# Shaping a minibinder's interface with a FeoA-like protein

The target is a bacterial ferrous iron transporter FeoA-like domain-containing protein.

Target sequence: MKTLKDCQKSQKVRVVKLHAPKELKQRLISFGIMKDTILQVMEYAPAKSTIKIKIGKMSLALRAKEAEFIEVELI

Starting sequence of the 74-residue minibinder: GMSFEAFKLFLEDMLQDIRNYIKAGEFKTAFTVLSFFYDILEENPDNPHVKKAMEKYREVLAELRREHRKALAQ

Modelled complex:
């Protein structure tokens, strides 16, 4: 299973499935992250602790523990 | 997309993460994540919460610089 944490800078990915527990899943959905969402990995903080991403024209940052639950495929 | 209120909560959570990195002495991570916070604010100028968040950015940056210098002196 490839997760958002496993990606490299500049890669565009499609969300396949959110494996997160209910509360975290609702949080990710509130960010606009759900099945078929297109994300681009922009930058990593040290040890991939925080991942800056782009969704359309909006940027966000996700914790590693959030990104681990987001199954993706490269596009 | 993300609503303005969801964005506000996201920014608040992010600032808390940065403060936790400062408290843990993870200064390189704190500086990097704070730089992400700044970039995100610049990229979302139409959000009404950005002005207040920029003020908080300046406060957290000052705290980070102060705590980092304190740690280097030990």
């Amino acid at each position: 299973m490839k997760t958002l944490k496993d990606c490299q800078k500049s890669q565009k990915v499609r969300v396949v499935k959110l494996h997160a527990p209910k509360e975290l899943k609702q949080r990710l959905i509130s960010f606009g992250i759900m099945k078929d969402t297109i994300l681009q990995v922009m930058e990593y903080a040290p040890a991939k602790s925080t991942i800056k991403i782009k969704i359309g024209k909006m940027s966000l940052a996700l914790r590693a523990k959030e990104a681990e639950f987001i199954e993706v495929e490269l596009i | 997309g993300m609503s303005f209120e969801a964005f506000k909560l996201f920014l608040e959570d992010m600032l808390q993460d940065i403060r936790n990195y400062i408290k843990a002495g993870e200064f390189k991570t704190a500086f990097t994540v704070l730089s992400f916070f700044y970039d995100i604010l610049e990229e979302n100028p139409d959000n009404p919460h950005v002005k207040k968040a920029m003020e908080k950015y300046r406060e957290v940056l000052a705290e980070l610089r102060r705590e980092h210098r304190k740690a280097l002196a030990q």

All structures and mutation effects described here come from computation, and none has been measured in an experiment.

## The binding faces of helices 1 and 2

The first candidate mutates the binder's isoleucine 40 to tyrosine and is predicted to be strongly deleterious. Ile40, on helix 2, rests against target Ser59 and Leu60, whereas the tyrosine variant has no reliably modelled binding position. A long ring with a polar tip probably fits poorly where a compact hydrocarbon meets this strand.

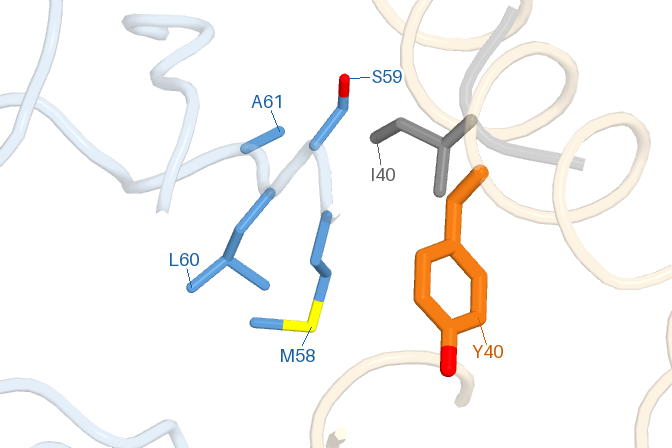
Isoleucine 40 to tyrosine, with the old side chain in gray, the new one in orange, and target Met58, Ser59, Leu60 and Ala61 in blue. Here and below, any dashes link polar atoms that lie close in one sampled model; only those that persist from model to model count as bonds in the text.

Changing methionine 14 to leucine is predicted to be neutral. Both side chains reach from helix 1 to target Ala61, suggesting that either medium-sized hydrophobic residue can cover its methyl group. The parent sequence, meaning the best design so far, keeps Met14.

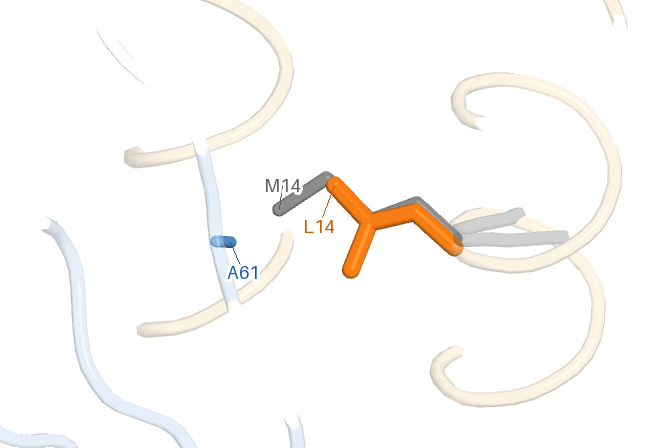
Methionine 14 to leucine, beside target Ala61.

Mutating valine 33 to glycine is predicted to be highly deleterious. Val33, on helix 2, lies against target Thr50, and without it the binder cannot be placed with confidence. Glycine removes the contacting side chain and tends to loosen helices, so either effect could be responsible.

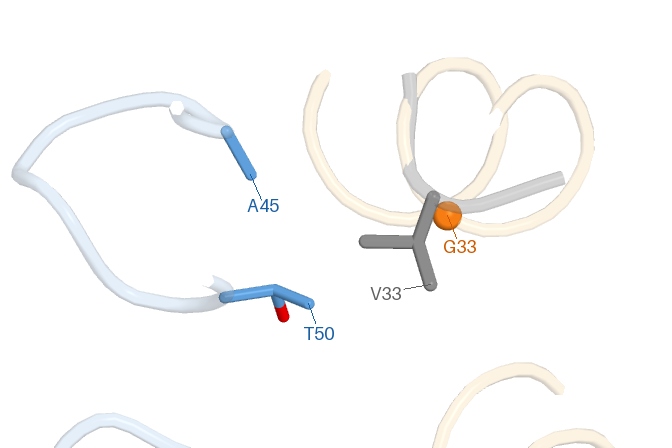
Valine 33 to glycine, with target Ala45 and Thr50.

For phenylalanine 36 to tyrosine, the prediction is strongly deleterious. Phe36 extends from helix 2 across target Glu43, Tyr44, Ala45, Thr50 and Lys52, but the variant yields no dependable complex. The only addition is a hydroxyl at the ring's tip, which may land where it has no room or no hydrogen-bond partner.

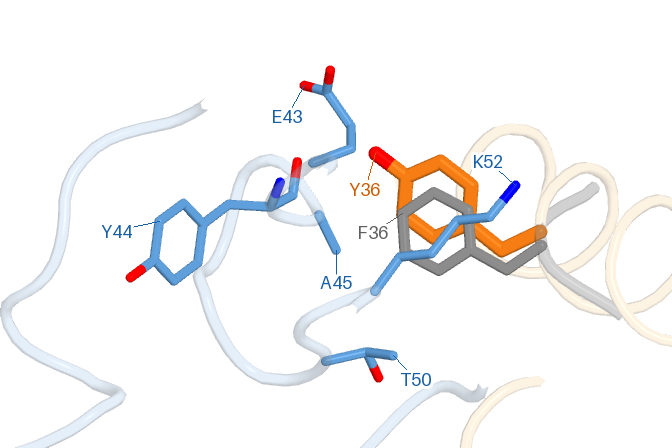
Phenylalanine 36 to tyrosine, among target Glu43, Tyr44, Ala45, Thr50 and Lys52.

The mutation of aspartate 17 to serine is predicted to be deleterious. Asp17, on helix 1, forms a salt bridge with target Arg63, which the short, uncharged serine only grazes. Binder Asp13 now pairs with Arg63 and leans on target Arg27, but it also comes near the like charge of target Glu66. This rearrangement appears to be an incomplete substitute.

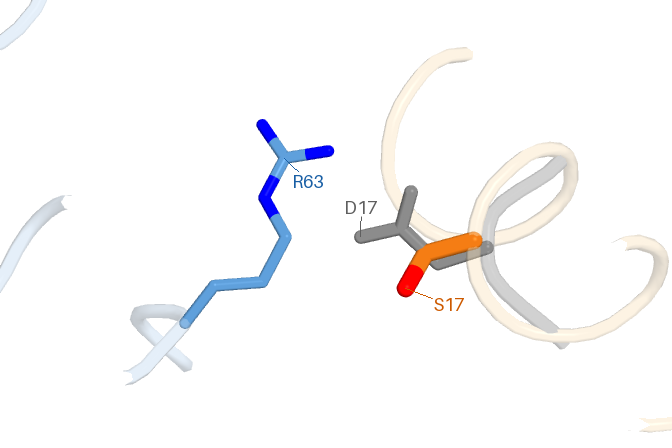
Aspartate 17 to serine, near target Arg63.

Changing phenylalanine 36 to tryptophan is predicted to be beneficial. Trp36 keeps the phenylalanine's contacts, reaches target Ile51 and hydrogen-bonds to target Glu43. The indole probably suits this patch because it combines a broader surface with an NH donor. Elsewhere, binder Tyr21 gains a hydrogen bond to target Thr50, while binder Thr32 loses contact with target Pro46. Trp36 enters the parent sequence.

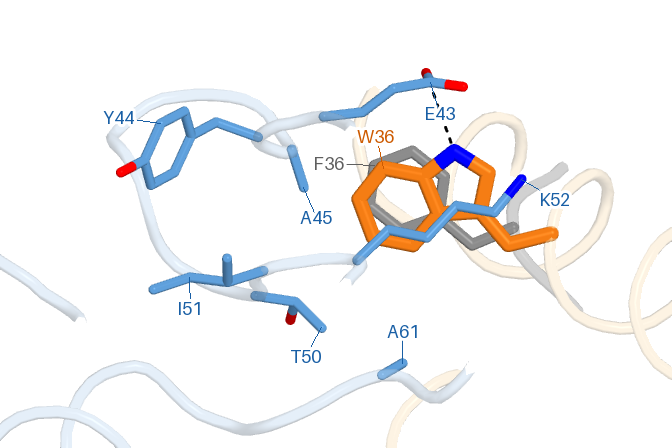
Phenylalanine 36 to tryptophan, among target Glu43, Tyr44, Ala45, Thr50, Ile51 and Lys52.

## The N-terminal loop and the aromatic contacts

The candidate with methionine 2 mutated to glutamate is predicted to be strongly deleterious. Met2, in the binder's N-terminal loop, sits on a hydrophobic patch made by target Phe31, Met58 and Leu60. Glu2 makes no lasting contact, probably because a carboxylate is costly to take out of water and press against nonpolar groups.

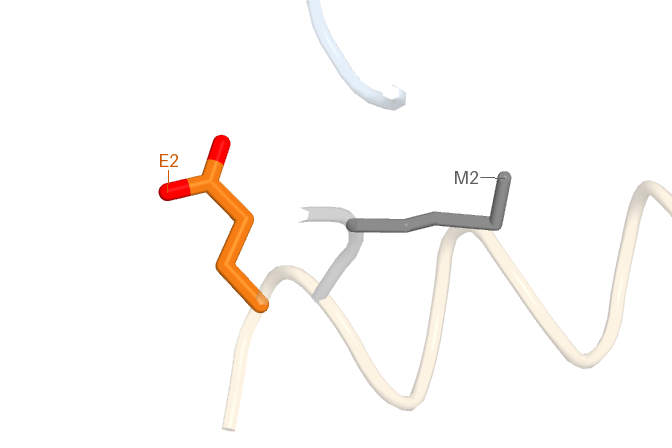
Methionine 2 to glutamate, with the old binder overlaid on the new pose and no target residue near enough to draw.

The next candidate combines aspartate 13 to tryptophan, methionine 14 to tryptophan, tyrosine 21 to glutamine and tryptophan 36 to serine, and is predicted to be severely deleterious. In the parent sequence, the three helix 1 residues engage target Arg27, Ala61, Ser49 and Thr50. The variant has no trustworthy placement. Crowding on helix 1, removal of the salt bridge to target Arg27 and loss of the indole could all contribute.

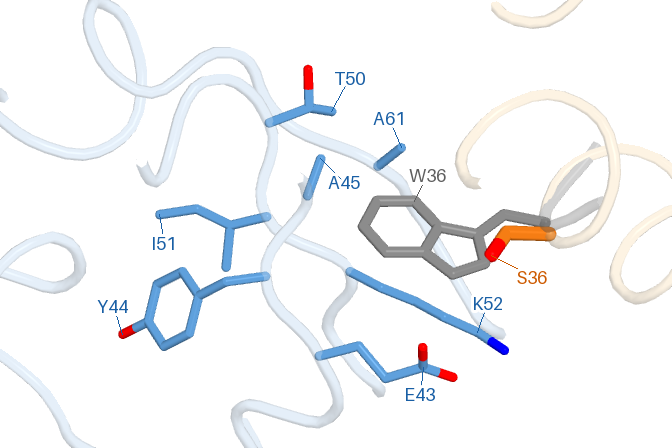
Tryptophan 36 to serine, overlaid on the earlier pose near target Glu43, Thr50, Ile51 and Lys52.

Mutating methionine 2 to arginine is predicted to be highly deleterious. Arg2 fails to hold the contacts with target Phe31, Met58 and Leu60. Since both charges fare badly here, the likely requirement is nonpolar character.

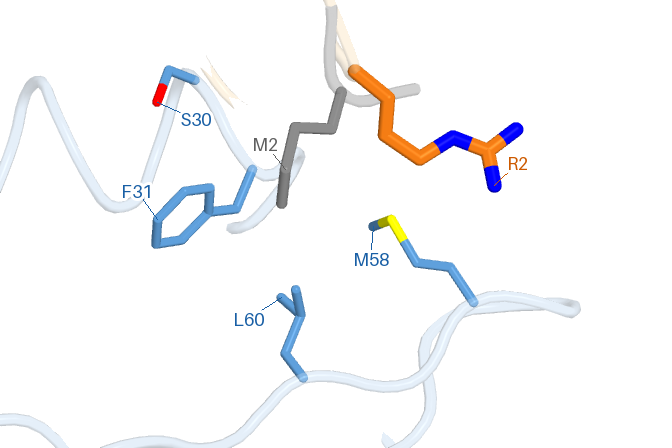
Methionine 2 to arginine, with target Ser30, Phe31, Met58 and Leu60.

Together, methionine 2 to tryptophan, phenylalanine 7 to threonine, phenylalanine 10 to tryptophan and tryptophan 36 to arginine are predicted to be strongly deleterious. Binder Met2 and Phe10 normally share target Phe31 and Leu60, while binder Phe7 only brushes target Met58. No convincing complex emerges after the change. The larger rings may overfill this patch, and arginine would bring positive charge near target Lys52, but these effects cannot be separated.

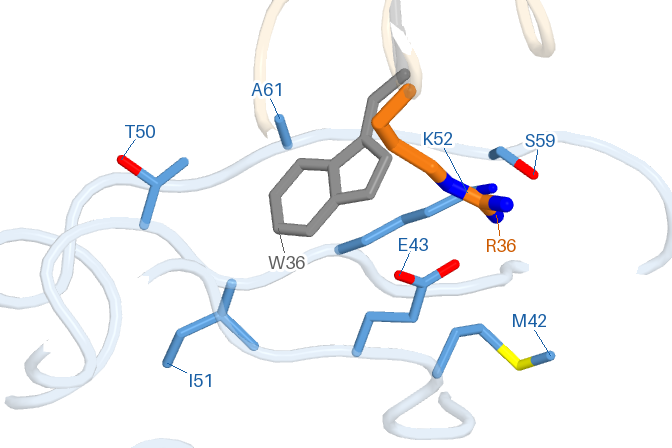
Tryptophan 36 to arginine, overlaid on the earlier pose near target Met42, Glu43, Thr50 and Lys52.

A candidate carrying methionine 2 to glycine, phenylalanine 10 to leucine, tyrosine 21 to alanine and asparagine 44 to arginine is predicted to be deleterious. Gly2 and Ala21 make no persistent contacts, and Leu10 keeps target Phe31 but loses Leu60 and Ala61. In a binder loop, Arg44 settles against target Met58, which Asn44 hardly reaches, and hydrogen-bonds to the backbone of target Ser59. Binder Glu43 also gains packing against that serine. These gains apparently fail to repay the lost contacts.

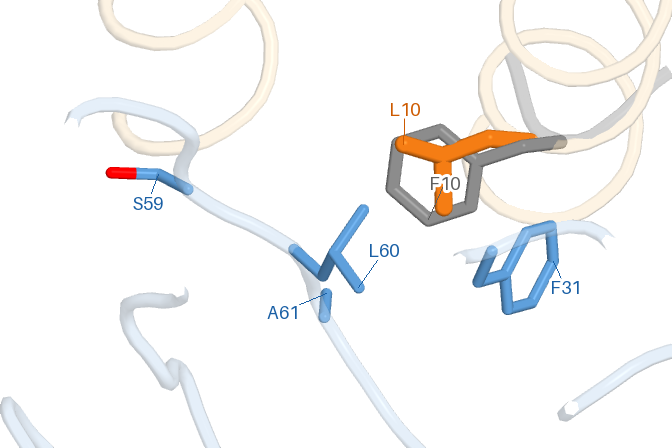
Phenylalanine 10 to leucine, with target Phe31, Ser59, Leu60 and Ala61.

On its own, tryptophan 36 to aspartate is predicted to be severely deleterious. The binder's position on the target becomes uncertain. Aspartate is probably too small to cover the surface beneath the indole, and it would replace a hydrogen-bond donor with a negative charge beside target Glu43.

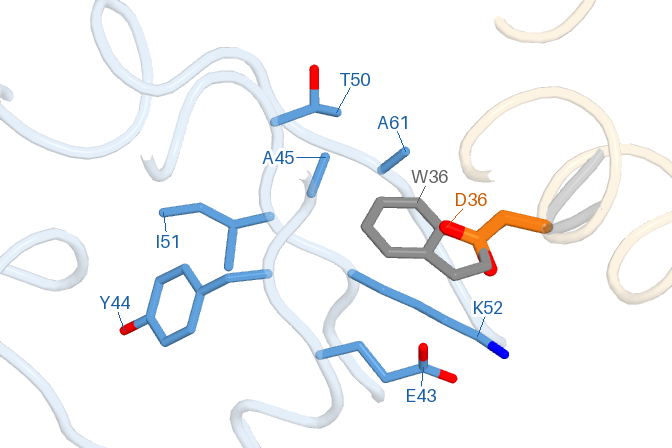
Tryptophan 36 to aspartate, overlaid on the earlier pose near target Glu43, Tyr44, Thr50 and Lys52.

Combining methionine 2 to tryptophan, aspartate 17 to glutamate, tryptophan 36 to phenylalanine and glutamate 43 to glycine is predicted to be strongly deleterious. No clear binding mode remains. Phe36 is already the less favored ring, and glycine cannot make the side-chain hydrogen bonds from binder Glu43 to target Ser59. Altered fits at target Phe31 and Arg63 may add to the cost.

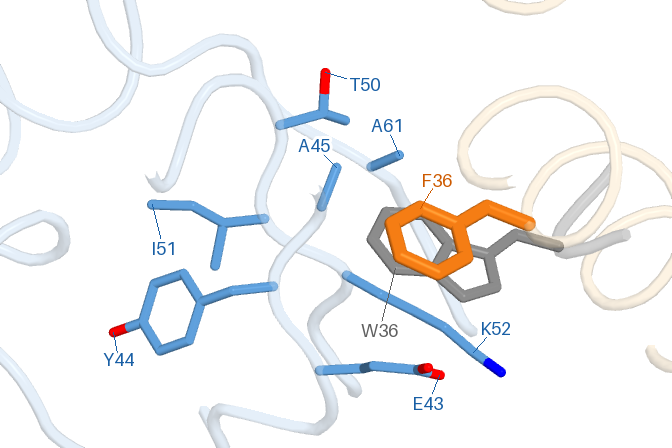
Tryptophan 36 to phenylalanine, among target Glu43, Tyr44, Thr50, Ile51 and Lys52.

The set of methionine 2 to serine, aspartate 17 to glutamate, valine 33 to methionine and tryptophan 36 to glutamine is predicted to be highly deleterious. The complex cannot be modelled reliably. Polar residues replace two hydrophobic anchors, and longer side chains would have to fit against target Arg63 and Thr50, so no single mutation can take the blame.

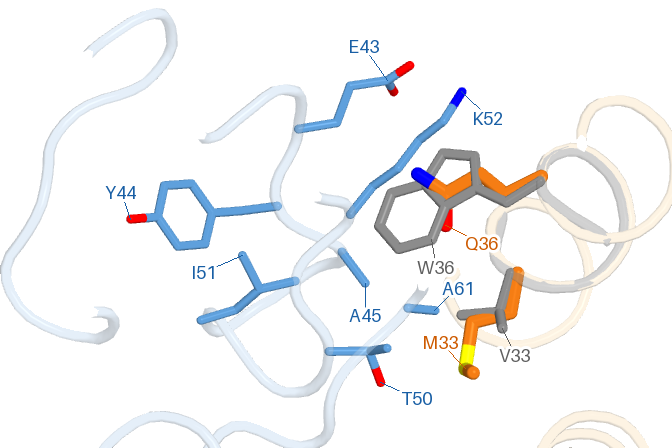
Tryptophan 36 to glutamine and valine 33 to methionine, overlaid on the earlier pose near target Glu43, Ala45 and Thr50.

## Helix 2 along the target's strands and loop

Changing isoleucine 40 to threonine is predicted to be strongly deleterious. Thr40 gains a hydrogen bond to the backbone of target Ser59 but gives up isoleucine's packing against Ser59 and Leu60. Taken with the tyrosine result, this suggests that a snug aliphatic fit matters more here than an added polar bond.

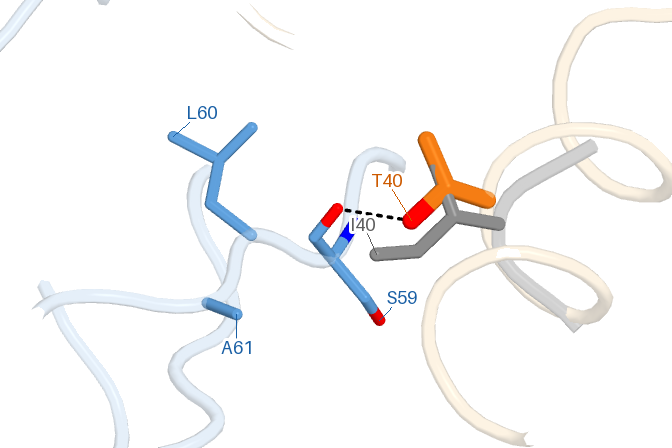
Isoleucine 40 to threonine, beside target Ser59, Leu60 and Ala61.

The mutation of threonine 29 to aspartate is predicted to be beneficial. Thr29, early in helix 2, touches Pro46 in a target loop. Asp29 keeps that contact, adds target Ala47 and hydrogen-bonds to its backbone, plausibly because a carboxylate is a good acceptor for an exposed NH. Binder Thr32 regains target Pro46, although binder Asp39 loses its salt bridge to target Lys52. Asp29 joins Trp36 in the parent sequence.

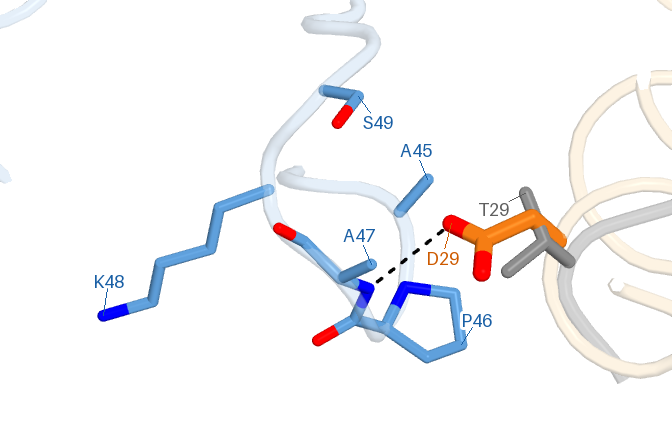
Threonine 29 to aspartate, with target Ala45, Pro46, Ala47, Lys48 and Ser49.

## Helix 1 and its partners

Taken together, methionine 14 to aspartate, aspartate 17 to glutamine, tyrosine 21 to histidine and asparagine 44 to threonine are predicted to be severely deleterious. The variant finds no well-defined position. It would put a charge against target Ala61, remove the charge that pairs with target Arg63 and alter the hydrogen-bond partner of target Thr50. Binder Asn44 only skims target Met58, but the share of each mutation is unknown.

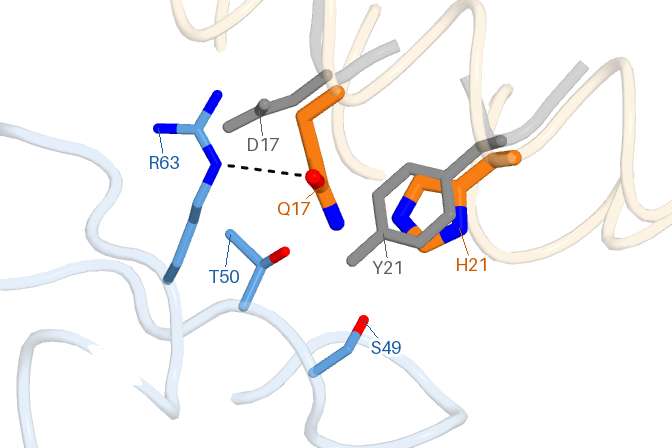
Aspartate 17 to glutamine and tyrosine 21 to histidine, with target Ser49, Thr50 and Arg63.

For tyrosine 21 to phenylalanine, the predicted effect is neutral. Removing the hydroxyl ends the hydrogen bond to target Thr50 and leaves the ring in faint contact with Ser49 and Thr50. Packing also lapses between binder Asp13 and target Arg27, and between binder Asp29 and target Pro46. These contacts seem dispensable, though the parent sequence stays unchanged.

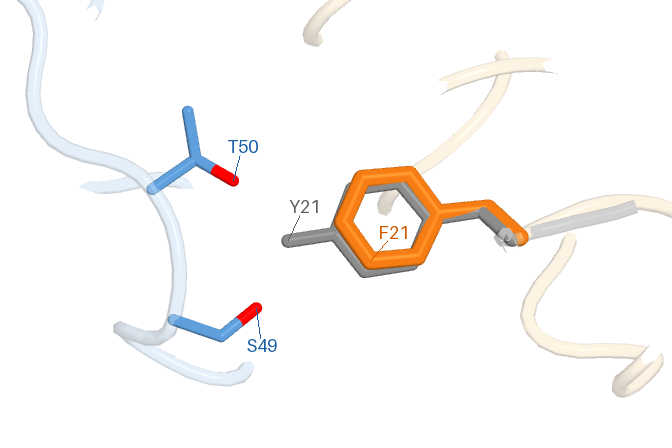
Tyrosine 21 to phenylalanine, near target Ser49 and Thr50.

The candidate combining phenylalanine 10 to tyrosine, methionine 14 to leucine, tyrosine 21 to phenylalanine and methionine 54 to phenylalanine is predicted to be beneficial. Tyr10 stays against target Phe31 and Leu60 and trades packing on Ala61 for a hydrogen bond to its backbone. Leu14 still covers target Ala61, Phe21 gives up the bond to target Thr50, and position 54, on helix 3, has no stable target contact before or after.

Elsewhere, binder Asp39 recovers its salt bridge to target Lys52, and binder Glu43 gains a bond to the backbone of target Ser59. Binder Met2, Asp13 and Asp29 lose packing against target Leu60, Arg27 and Pro46, respectively. Because Leu14 and Phe21 are each neutral in earlier candidates, Tyr10 is a plausible contributor, but its effect cannot be separated from that of Phe54 or the combination. All four mutations are kept.

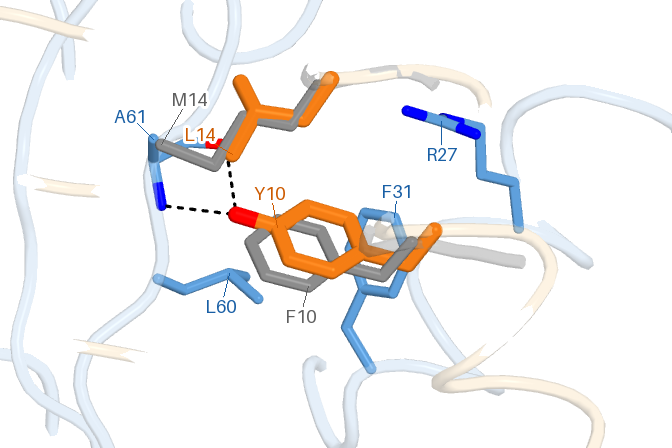
Phenylalanine 10 to tyrosine and methionine 14 to leucine, with target Arg27, Phe31, Leu60 and Ala61.

## The interface as a whole

The best design carries Tyr10, Leu14, Phe21, Asp29, Trp36 and Phe54. It is predicted to be a large improvement on the starting binder, and its interface is modelled with confidence.

Final sequence: GMSFEAFKLYLEDLLQDIRNFIKAGEFKDAFTVLSWFYDILEENPDNPHVKKAFEKYREVLAELRREHRKALAQ

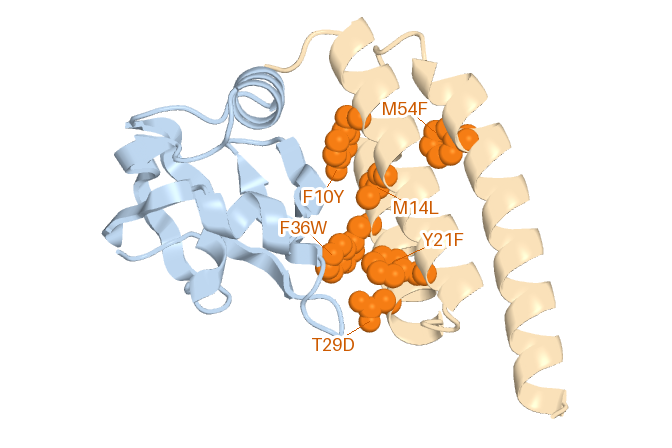
The final complex, with the target in pale blue, the binder in pale orange and the side chains that differ from the start as orange spheres.

The predictions favor a binder with closely fitted hydrophobic anchors. On helix 2, these are tryptophan at position 36 over the target patch around Tyr44, Thr50 and Ile51, valine at 33 against target Thr50, and isoleucine at 40 against target Ser59 and Leu60. Methionine at 2 and a phenylalanine or tyrosine ring at 10 cover the region around target Phe31, while methionine or leucine at 14 covers target Ala61. Position 21 accepts tyrosine or phenylalanine.

Around these anchors, the favored side chains are acidic: Asp17 for target Arg63 and Asp29 for the backbone of target Ala47. Binder Asp13, Asp39 and Glu43 also pair with target Arg27, Lys52 and Ser59, although none is tested alone. The predictions disfavor either charge at position 2, serine at 17, glycine at 33, tyrosine or aspartate at 36, and tyrosine or threonine at 40. They favor a new hydrogen bond mainly when most of the surrounding nonpolar packing survives.